# Reshaping a minibinder for N-acetylneuraminate cytidylyltransferase

The target is N-acetylneuraminate cytidylyltransferase from Bacillota, or possibly one domain of it: MNKIMLKEVTREDVDLLFEWANDDTVRENSFNSNKIEYCEHKAWFYRKLQSIDCKIYIGYCNNIPIGQIRIDIEGATAVIGYSVDKHYRGKGYGTLLLNELISKIRHANRNINNVIGRVKDNNFSSQRTFEKAGFVRKIEDETIIYYKSVGE

The starting design is a 71-residue minibinder: MSASDAADIERLMRAMARLRELVARGESSGELFAEIFELLERLAPKYPELKEVTDEFLDLAEEARERRLGQ

Modelled complex:
Amino acid sequence: MNKIMLKEVTREDVDLLFEWANDDTVRENSFNSNKIEYCEHKAWFYRKLQSIDCKIYIGYCNNIPIGQIRIDIEGATAVIGYSVDKHYRGKGYGTLLLNELISKIRHANRNINNVIGRVKDNNFSSQRTFEKAGFVRKIEDETIIYYKSVGE
Amino acid sequence: MSASDAADIERLMRAMARLRELVARGESSGELFAEIFELLERLAPKYPELKEVTDEFLDLAEEARERRLGQ
Repeated sequence: MNKIMLKEVTREDVDLLFEWANDDTVRENSFNSNKIEYCEHKAWFYRKLQSIDCKIYIGYCNNIPIGQIRIDIEGATAVIGYSVDKHYRGKGYGTLLLNELISKIRHANRNINNVIGRVKDNNFSSQRTFEKAGFVRKIEDETIIYYKSVGE
Repeated sequence: MSASDAADIERLMRAMARLRELVARGESSGELFAEIFELLERLAPKYPELKEVTDEFLDLAEEARERRLGQ
């Protein structure tokens, strides 16, 4: 069984996260598919590093970075986004990232009751990933909302 | 404050005004982000009063990115 270690990002990870965010498939699966400019990304990243309500992790398998997963905490709800490096797609790593993050949320000393992810209706790979991780779907227009309870 | 720094601060404020307008429309400009980033890296260490400008810039970057990433 593959094992993933989640590590919180540092400033040194800015370029790797930029590469992943600007991957063509990731852009196409985002609600706004335009390329991200580097300095826009860098400013965004530094803001997120300052935030106590955002955590960004890189997942490592055998010391190889395979993808990122992020939460943004809004009250009792955590909103999740993830992406997998193109060389590691289709191998179940997305589900492993989700499962590992859920485990961290359940063991954290925060009052988070629910975790959600938003996925475009044509992003079938991400839909399957959330479903395999036990999330329940609800459709809103062109967006599918995936929910998972993590409270009591 | 040197005359060169005063001119650069004026440039910074104009670039910030334009960035606010673009982000309000759901748009972005890599050139504006690069210009503001460069100006702030040089000026903010010298002028503590630019802290609020730096914070606003980072907030605008967050707003622009969240609208572009689809949540």

The site centres on a target helix that includes C39 through K48, and on the loop before it. This helix offers nonpolar surface at A43 and W44, flanked by acidic E40 and basic R47 and K48. The binder meets it with its second and third helices.

All structures and binding outcomes here are a model's predictions, with nothing measured. Each mutant is made from, and compared with, the best design so far, called the parent. Swaps come in pairs, so their separate effects can only be inferred.

## Along the third helix

Provided F57P and D59S are present, the binder's hold is predicted to loosen. In the parent, F57 rests against target A43 and D59 forms a salt bridge with target R47. The mutant cannot be placed reliably. Serine lacks the charge for that bridge, and proline, with no backbone NH to donate, probably disturbs the helix.

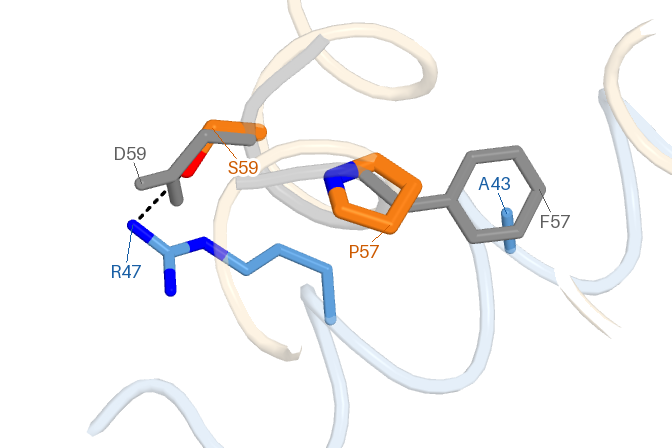
F57P and D59S near target A43 and R47, with old side chains gray, new ones orange and target residues blue. Throughout, dashed lines are the polar contacts of just the one model drawn; some don't hold up in repeat predictions, and the text doesn't count them.

The A64S and L69Q mutant is a better predicted binder than the parent, and both swaps carry forward. Binder A64 only grazes target E40, whereas serine hydrogen-bonds to it, adding a polar partner with little bulk. Position 69 makes only glancing contacts as either residue, so the new bond is the likelier explanation.

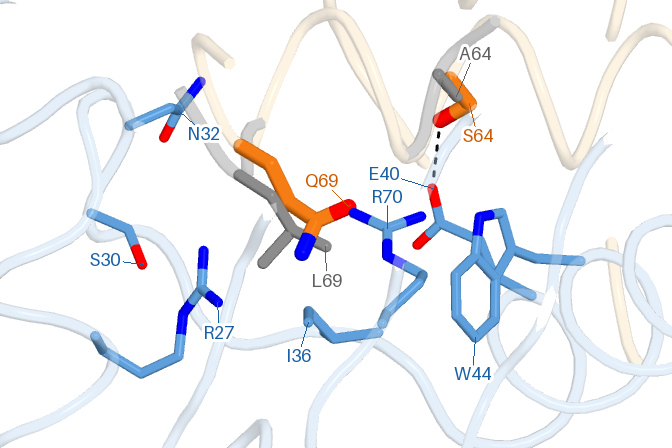
A64S and L69Q amid target R27, S30, E40, W44 and R70.

## Facing the target helix

With F33Y and E62K, predicted binding suffers. The parent's F33 lies against target C39 and E40, while E62 leans on target W44, R47 and K48 and pairs with K48's charge. No dependable arrangement emerges for the mutant, but a lysine facing those basic residues would plausibly be repelled.

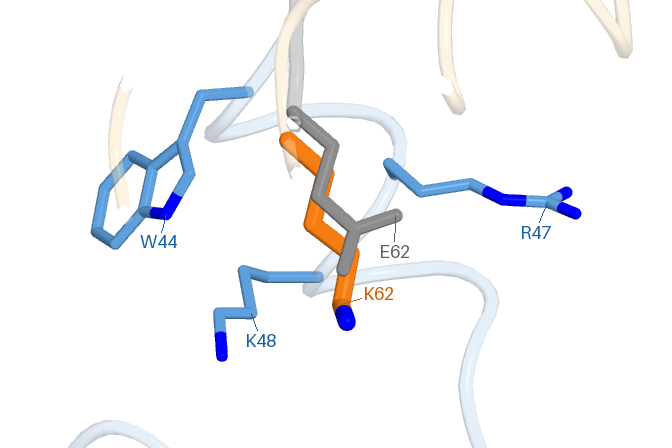
E62K beside target W44, R47 and K48.

Once F33M and R65G are in place, the hold is expected to loosen sharply. The binder gives up its ring beside target C39, along with an arginine that covers target I36 and W44 and hydrogen-bonds to H41. The new contacts are uncertain, though glycine offers no side chain for packing and tends to destabilize helices.

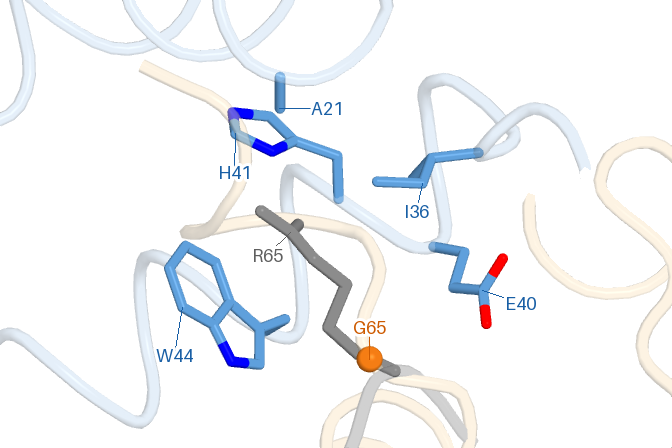
R65G, overlaid on the parent's pose, near target I36, H41 and W44.

The F33R and E62R mutant is modelled as a far worse binder than the parent. It has no trustworthy placement. Position 33 again loses its ring, and position 62 again turns positive opposite target R47 and K48, probably trading attraction for repulsion.

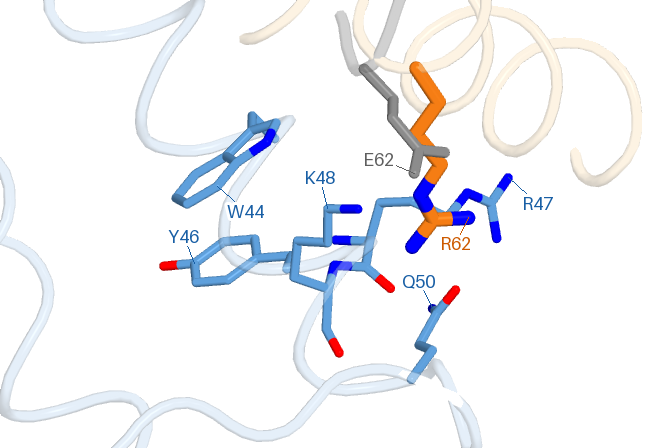
E62R, overlaid on the parent's pose, near target W44, R47 and K48.

## The helix end and the tail

With R65K and Q71N, computed binding suffers. Lysine still lies against target I36 and W44 but drops the hydrogen bond to H41. Binder Q71 has no lasting contact, whereas N71 bonds to the backbone of target I80, Y82 and R118 and nestles against Y82 and F130. Meanwhile, binder R68 loses its backbone pairing with target N32. The contacts alone do not explain why the losses prevail.

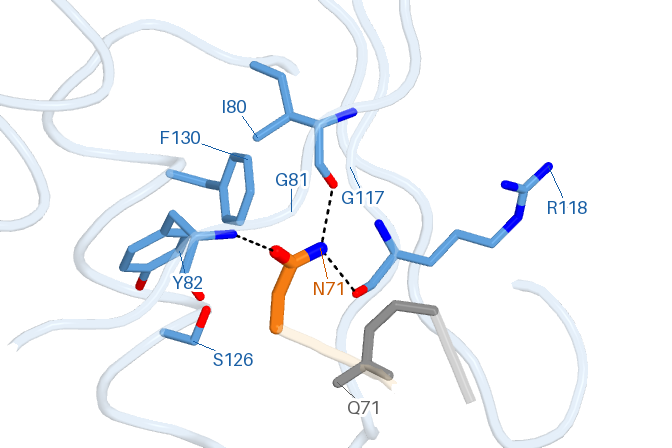
Q71N near target I80, Y82, R118 and F130, with the parent overlaid on the new pose.

Provided R65E and G70N are present, the predicted hold loosens greatly. The mutant's position is unresolved. Glutamate is shorter than arginine and may cover target I36 and W44 poorly while bringing negative charge near E40. Binder G70 merely brushes target F31, but replacing it could restrict how the tail bends.

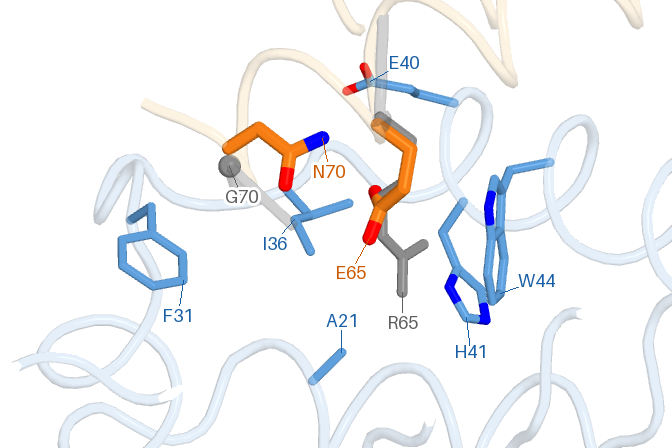
R65E and G70N, overlaid on the parent's pose, near target F31, I36, E40 and W44.

The Q69H and G70A mutant is predicted to bind about as well as the parent, which stays. Unlike the loosely engaged glutamine, histidine hydrogen-bonds to target R27 and the N34 backbone and touches I36, while A70 remains peripheral. Binder R68 loses packing on target N32 and rearranges its bonding there, so gains and losses may cancel.

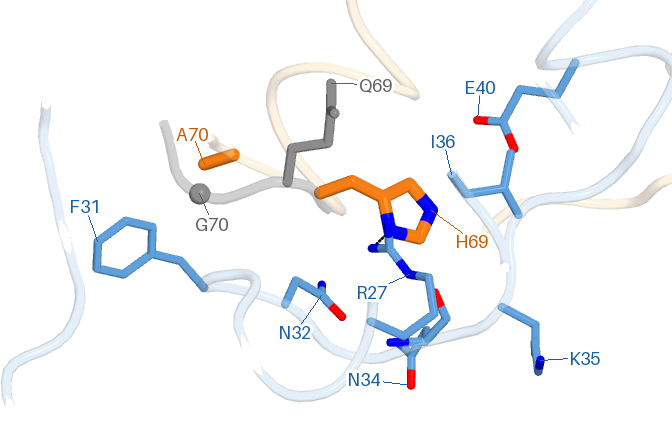
Q69H and G70A beside target R27, F31, N32, N34 and I36.

As for G30R and Q69Y, predicted binding declines. Both positions go from faint contact to real packing: R30 on target E37, and Y69 on target N32, N34 and I36, with a hydrogen bond to the K35 backbone. The cost may lie elsewhere, as binder A34 leaves target C39, binder R65 leaves target I36, and binder E66 loses its salt bridge to target K48.

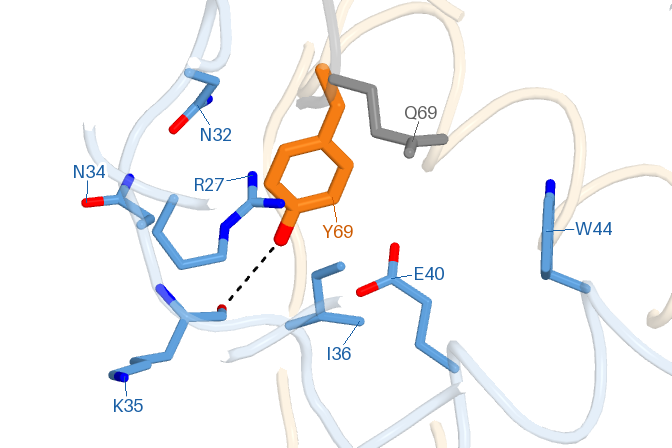
Q69Y beside target N32, N34, K35 and I36.

## The central patch and its flanks

With A61V and E62D present, the hold is expected to weaken greatly. Binder A61 sits against target A43, where a branched valine may not fit. Aspartate keeps the charge of E62 but has less reach toward target W44, R47 and K48. Both readings are tentative, since the mutant has no reliable bound structure.

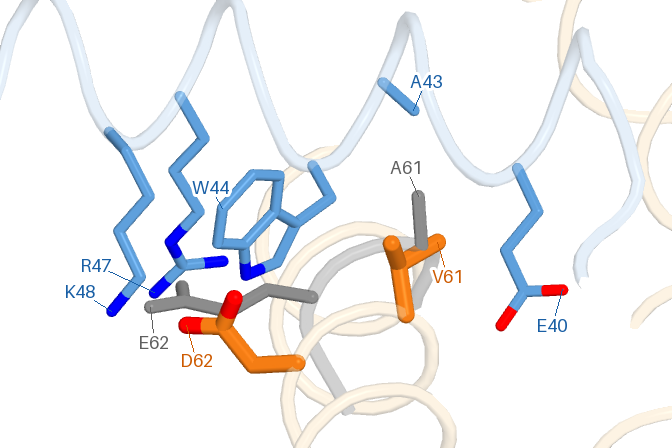
A61V and E62D facing target A43, W44, R47 and K48.

The F33W and Q71N mutant is a far better predicted binder and becomes the parent. The larger ring keeps target C39 and E40 and extends to E37. The previously unengaged position 71 again bonds to the backbone of target I80, Y82 and R118 and rests on Y82 and F130, while its own backbone bonds to R118, N123 and S126. Asparagine's short amide can both donate and accept hydrogen bonds, which suits exposed backbone.

These gains apparently outweigh contacts lost by binder S28, A34 and R68. Since Q71N also appeared alongside R65K, that lysine now looks like the earlier liability, though W33 could account for the difference too.

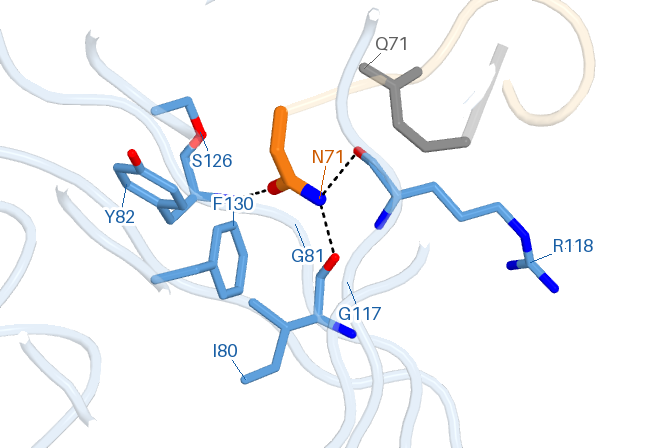
Q71N among target I80, Y82, R118, S126 and F130, with the previous parent overlaid on the new pose.

With F57V and L58W, modelled binding suffers badly. Both original residues cover target A43, and L58 also meets target R47. The mutant cannot be positioned with confidence, but valine may leave a gap while tryptophan crowds the neighbouring surface.

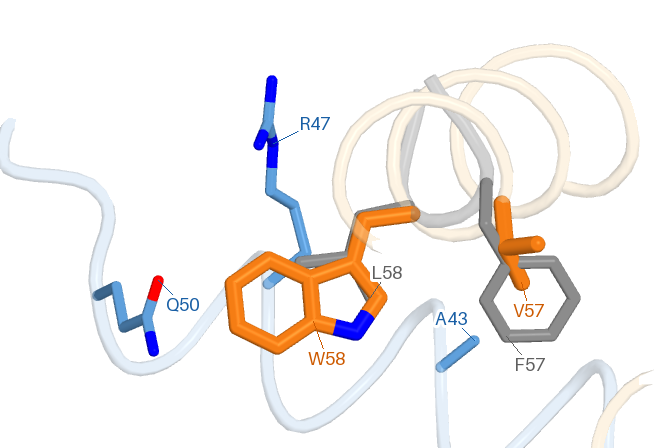
F57V and L58W near target A43, R47 and Q50.

## The salt bridges

Provided E62A and R68T are present, the predicted hold loosens. In this parent, E62 bridges to target R47 and K48, and R68 to target E40. Alanine hardly reaches the target, and threonine trades that E40 bridge and a bond to target K35 for backbone pairing with F31 and N32. Losing charge pairs at both ends of the target helix is a likely cause.

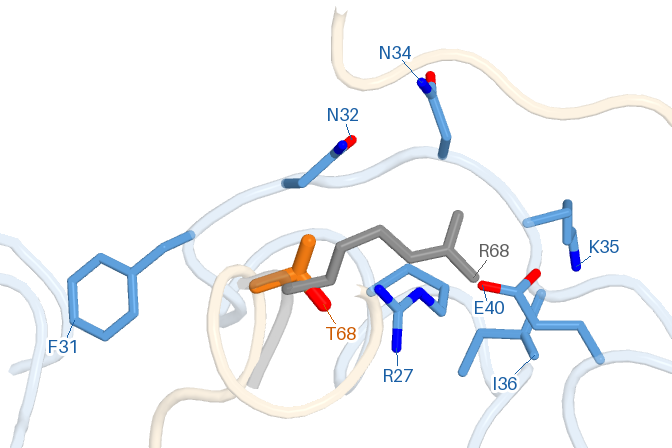
R68T beside target F31, N32, K35 and E40.

The E62D and S64P mutant is computed to be a far worse binder than the parent. Aspartate keeps the bridge to target K48 but not R47, and proline removes the hydrogen bond to target E40. Binder R68 also loses contacts with target N32, K35 and E40, suggesting that proline distorts the helix end.

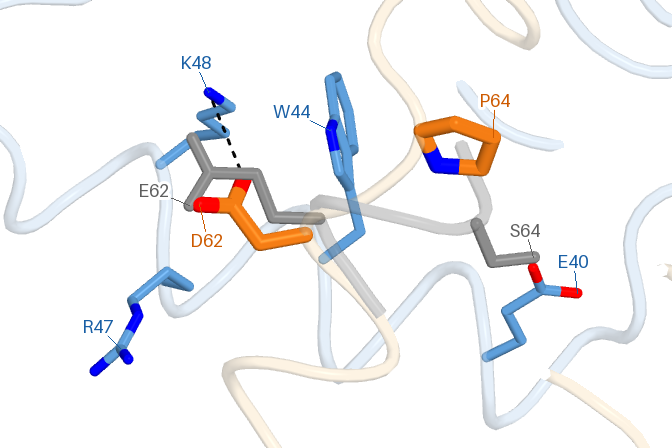
E62D and S64P facing target E40, W44, R47 and K48.

## The second helix and the C-terminal region

As for W33F and N71H, predicted binding falls steeply. Phenylalanine gives up target E37, although binder S28 and A34 regain their contacts. Histidine only skims target R118, and the asparagine's network disappears, perhaps because a ring cannot match the amide's geometry.

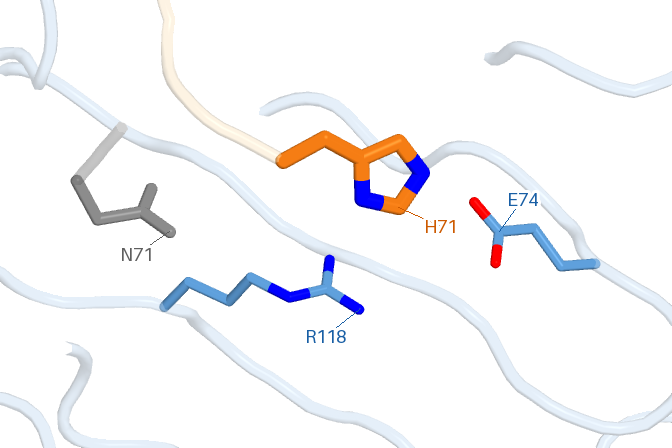
N71H near target E74 and R118, with the parent overlaid on the new pose.

Once W33F and R65Y are in place, the hold is predicted to loosen greatly. Tyrosine keeps arginine's partners, target I36, H41 and W44, and adds E40. However, position 33 loses target E37, binder A61 loses target W44, and binder R68 loses target I36. Either the smaller ring at 33 or displacement of neighbours by tyrosine could be responsible.

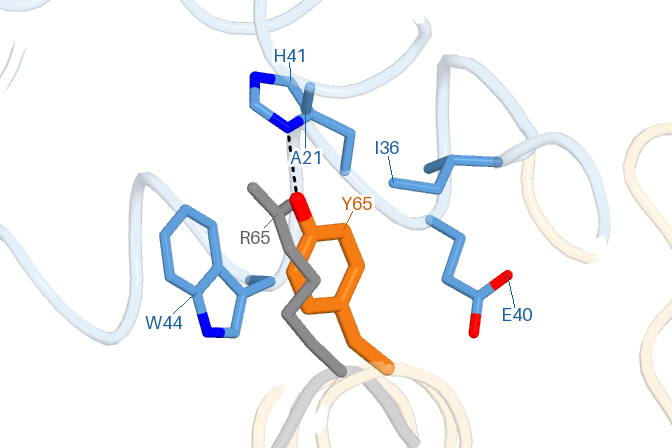
R65Y against target I36, E40, H41 and W44.

The F37Y and R68K mutant is a better predicted binder than the parent, and both swaps are kept. Tyrosine retains target C39, K42 and A43 but leaves Y46. Lysine preserves the links to target E40, N32 and K35, and its backbone bonds to R27 and S30. It also avoids arginine's close approach to target R27, which may ease repulsion. Elsewhere, binder G26 and R67 gain bonds to the target loop, though binder E66 loses its bridge to target K48 and binder R65 nears the like-charged target R70.

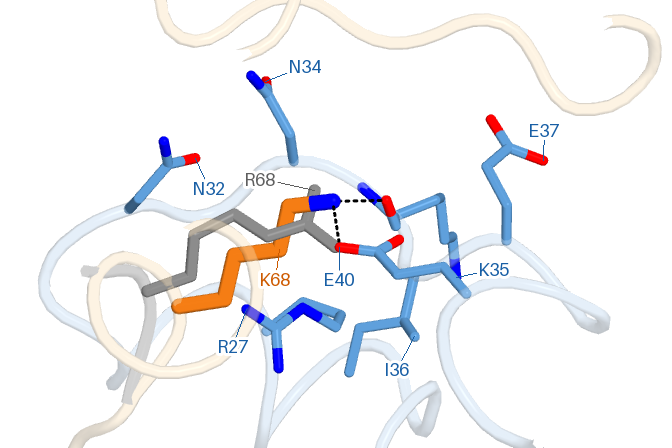
R68K beside target R27, N32, K35 and E40.

## The whole interface

The best design carries F33W, F37Y, A64S, R68K, L69Q and Q71N, and is predicted to bind far better than the start: MSASDAADIERLMRAMARLRELVARGESSGELWAEIYELLERLAPKYPELKEVTDEFLDLAEESRERKQGN

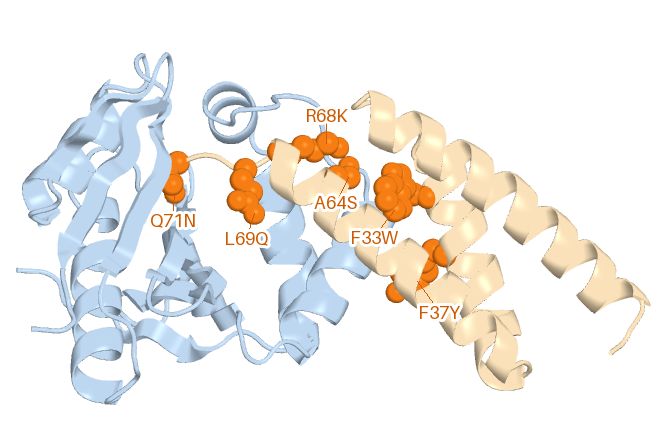
The final complex, with the target pale blue, the binder pale orange and changed side chains as orange spheres.

Along the target helix, the predictions favor aromatic residues at binder positions 33 and 37, with tryptophan and tyrosine in the best combination. They also favor keeping hydrophobic F57 and L58 and a small A61 over target A43. Around that patch, they favor binder D59 and E62 opposite target R47 and K48, binder S64 and K68 beside target E40, and arginine at 65 across target I36 and W44. In the tail, they favor asparagine at 71 to engage the backbone of the target's strands.

With the caution that no swap is tested alone, the predictions argue against proline in the third helix, extra bulk at 58 or 61, a positive or shortened side chain at 62, and replacing R65. Larger rings at 69 bring no predicted gain, as their new contacts come with losses elsewhere.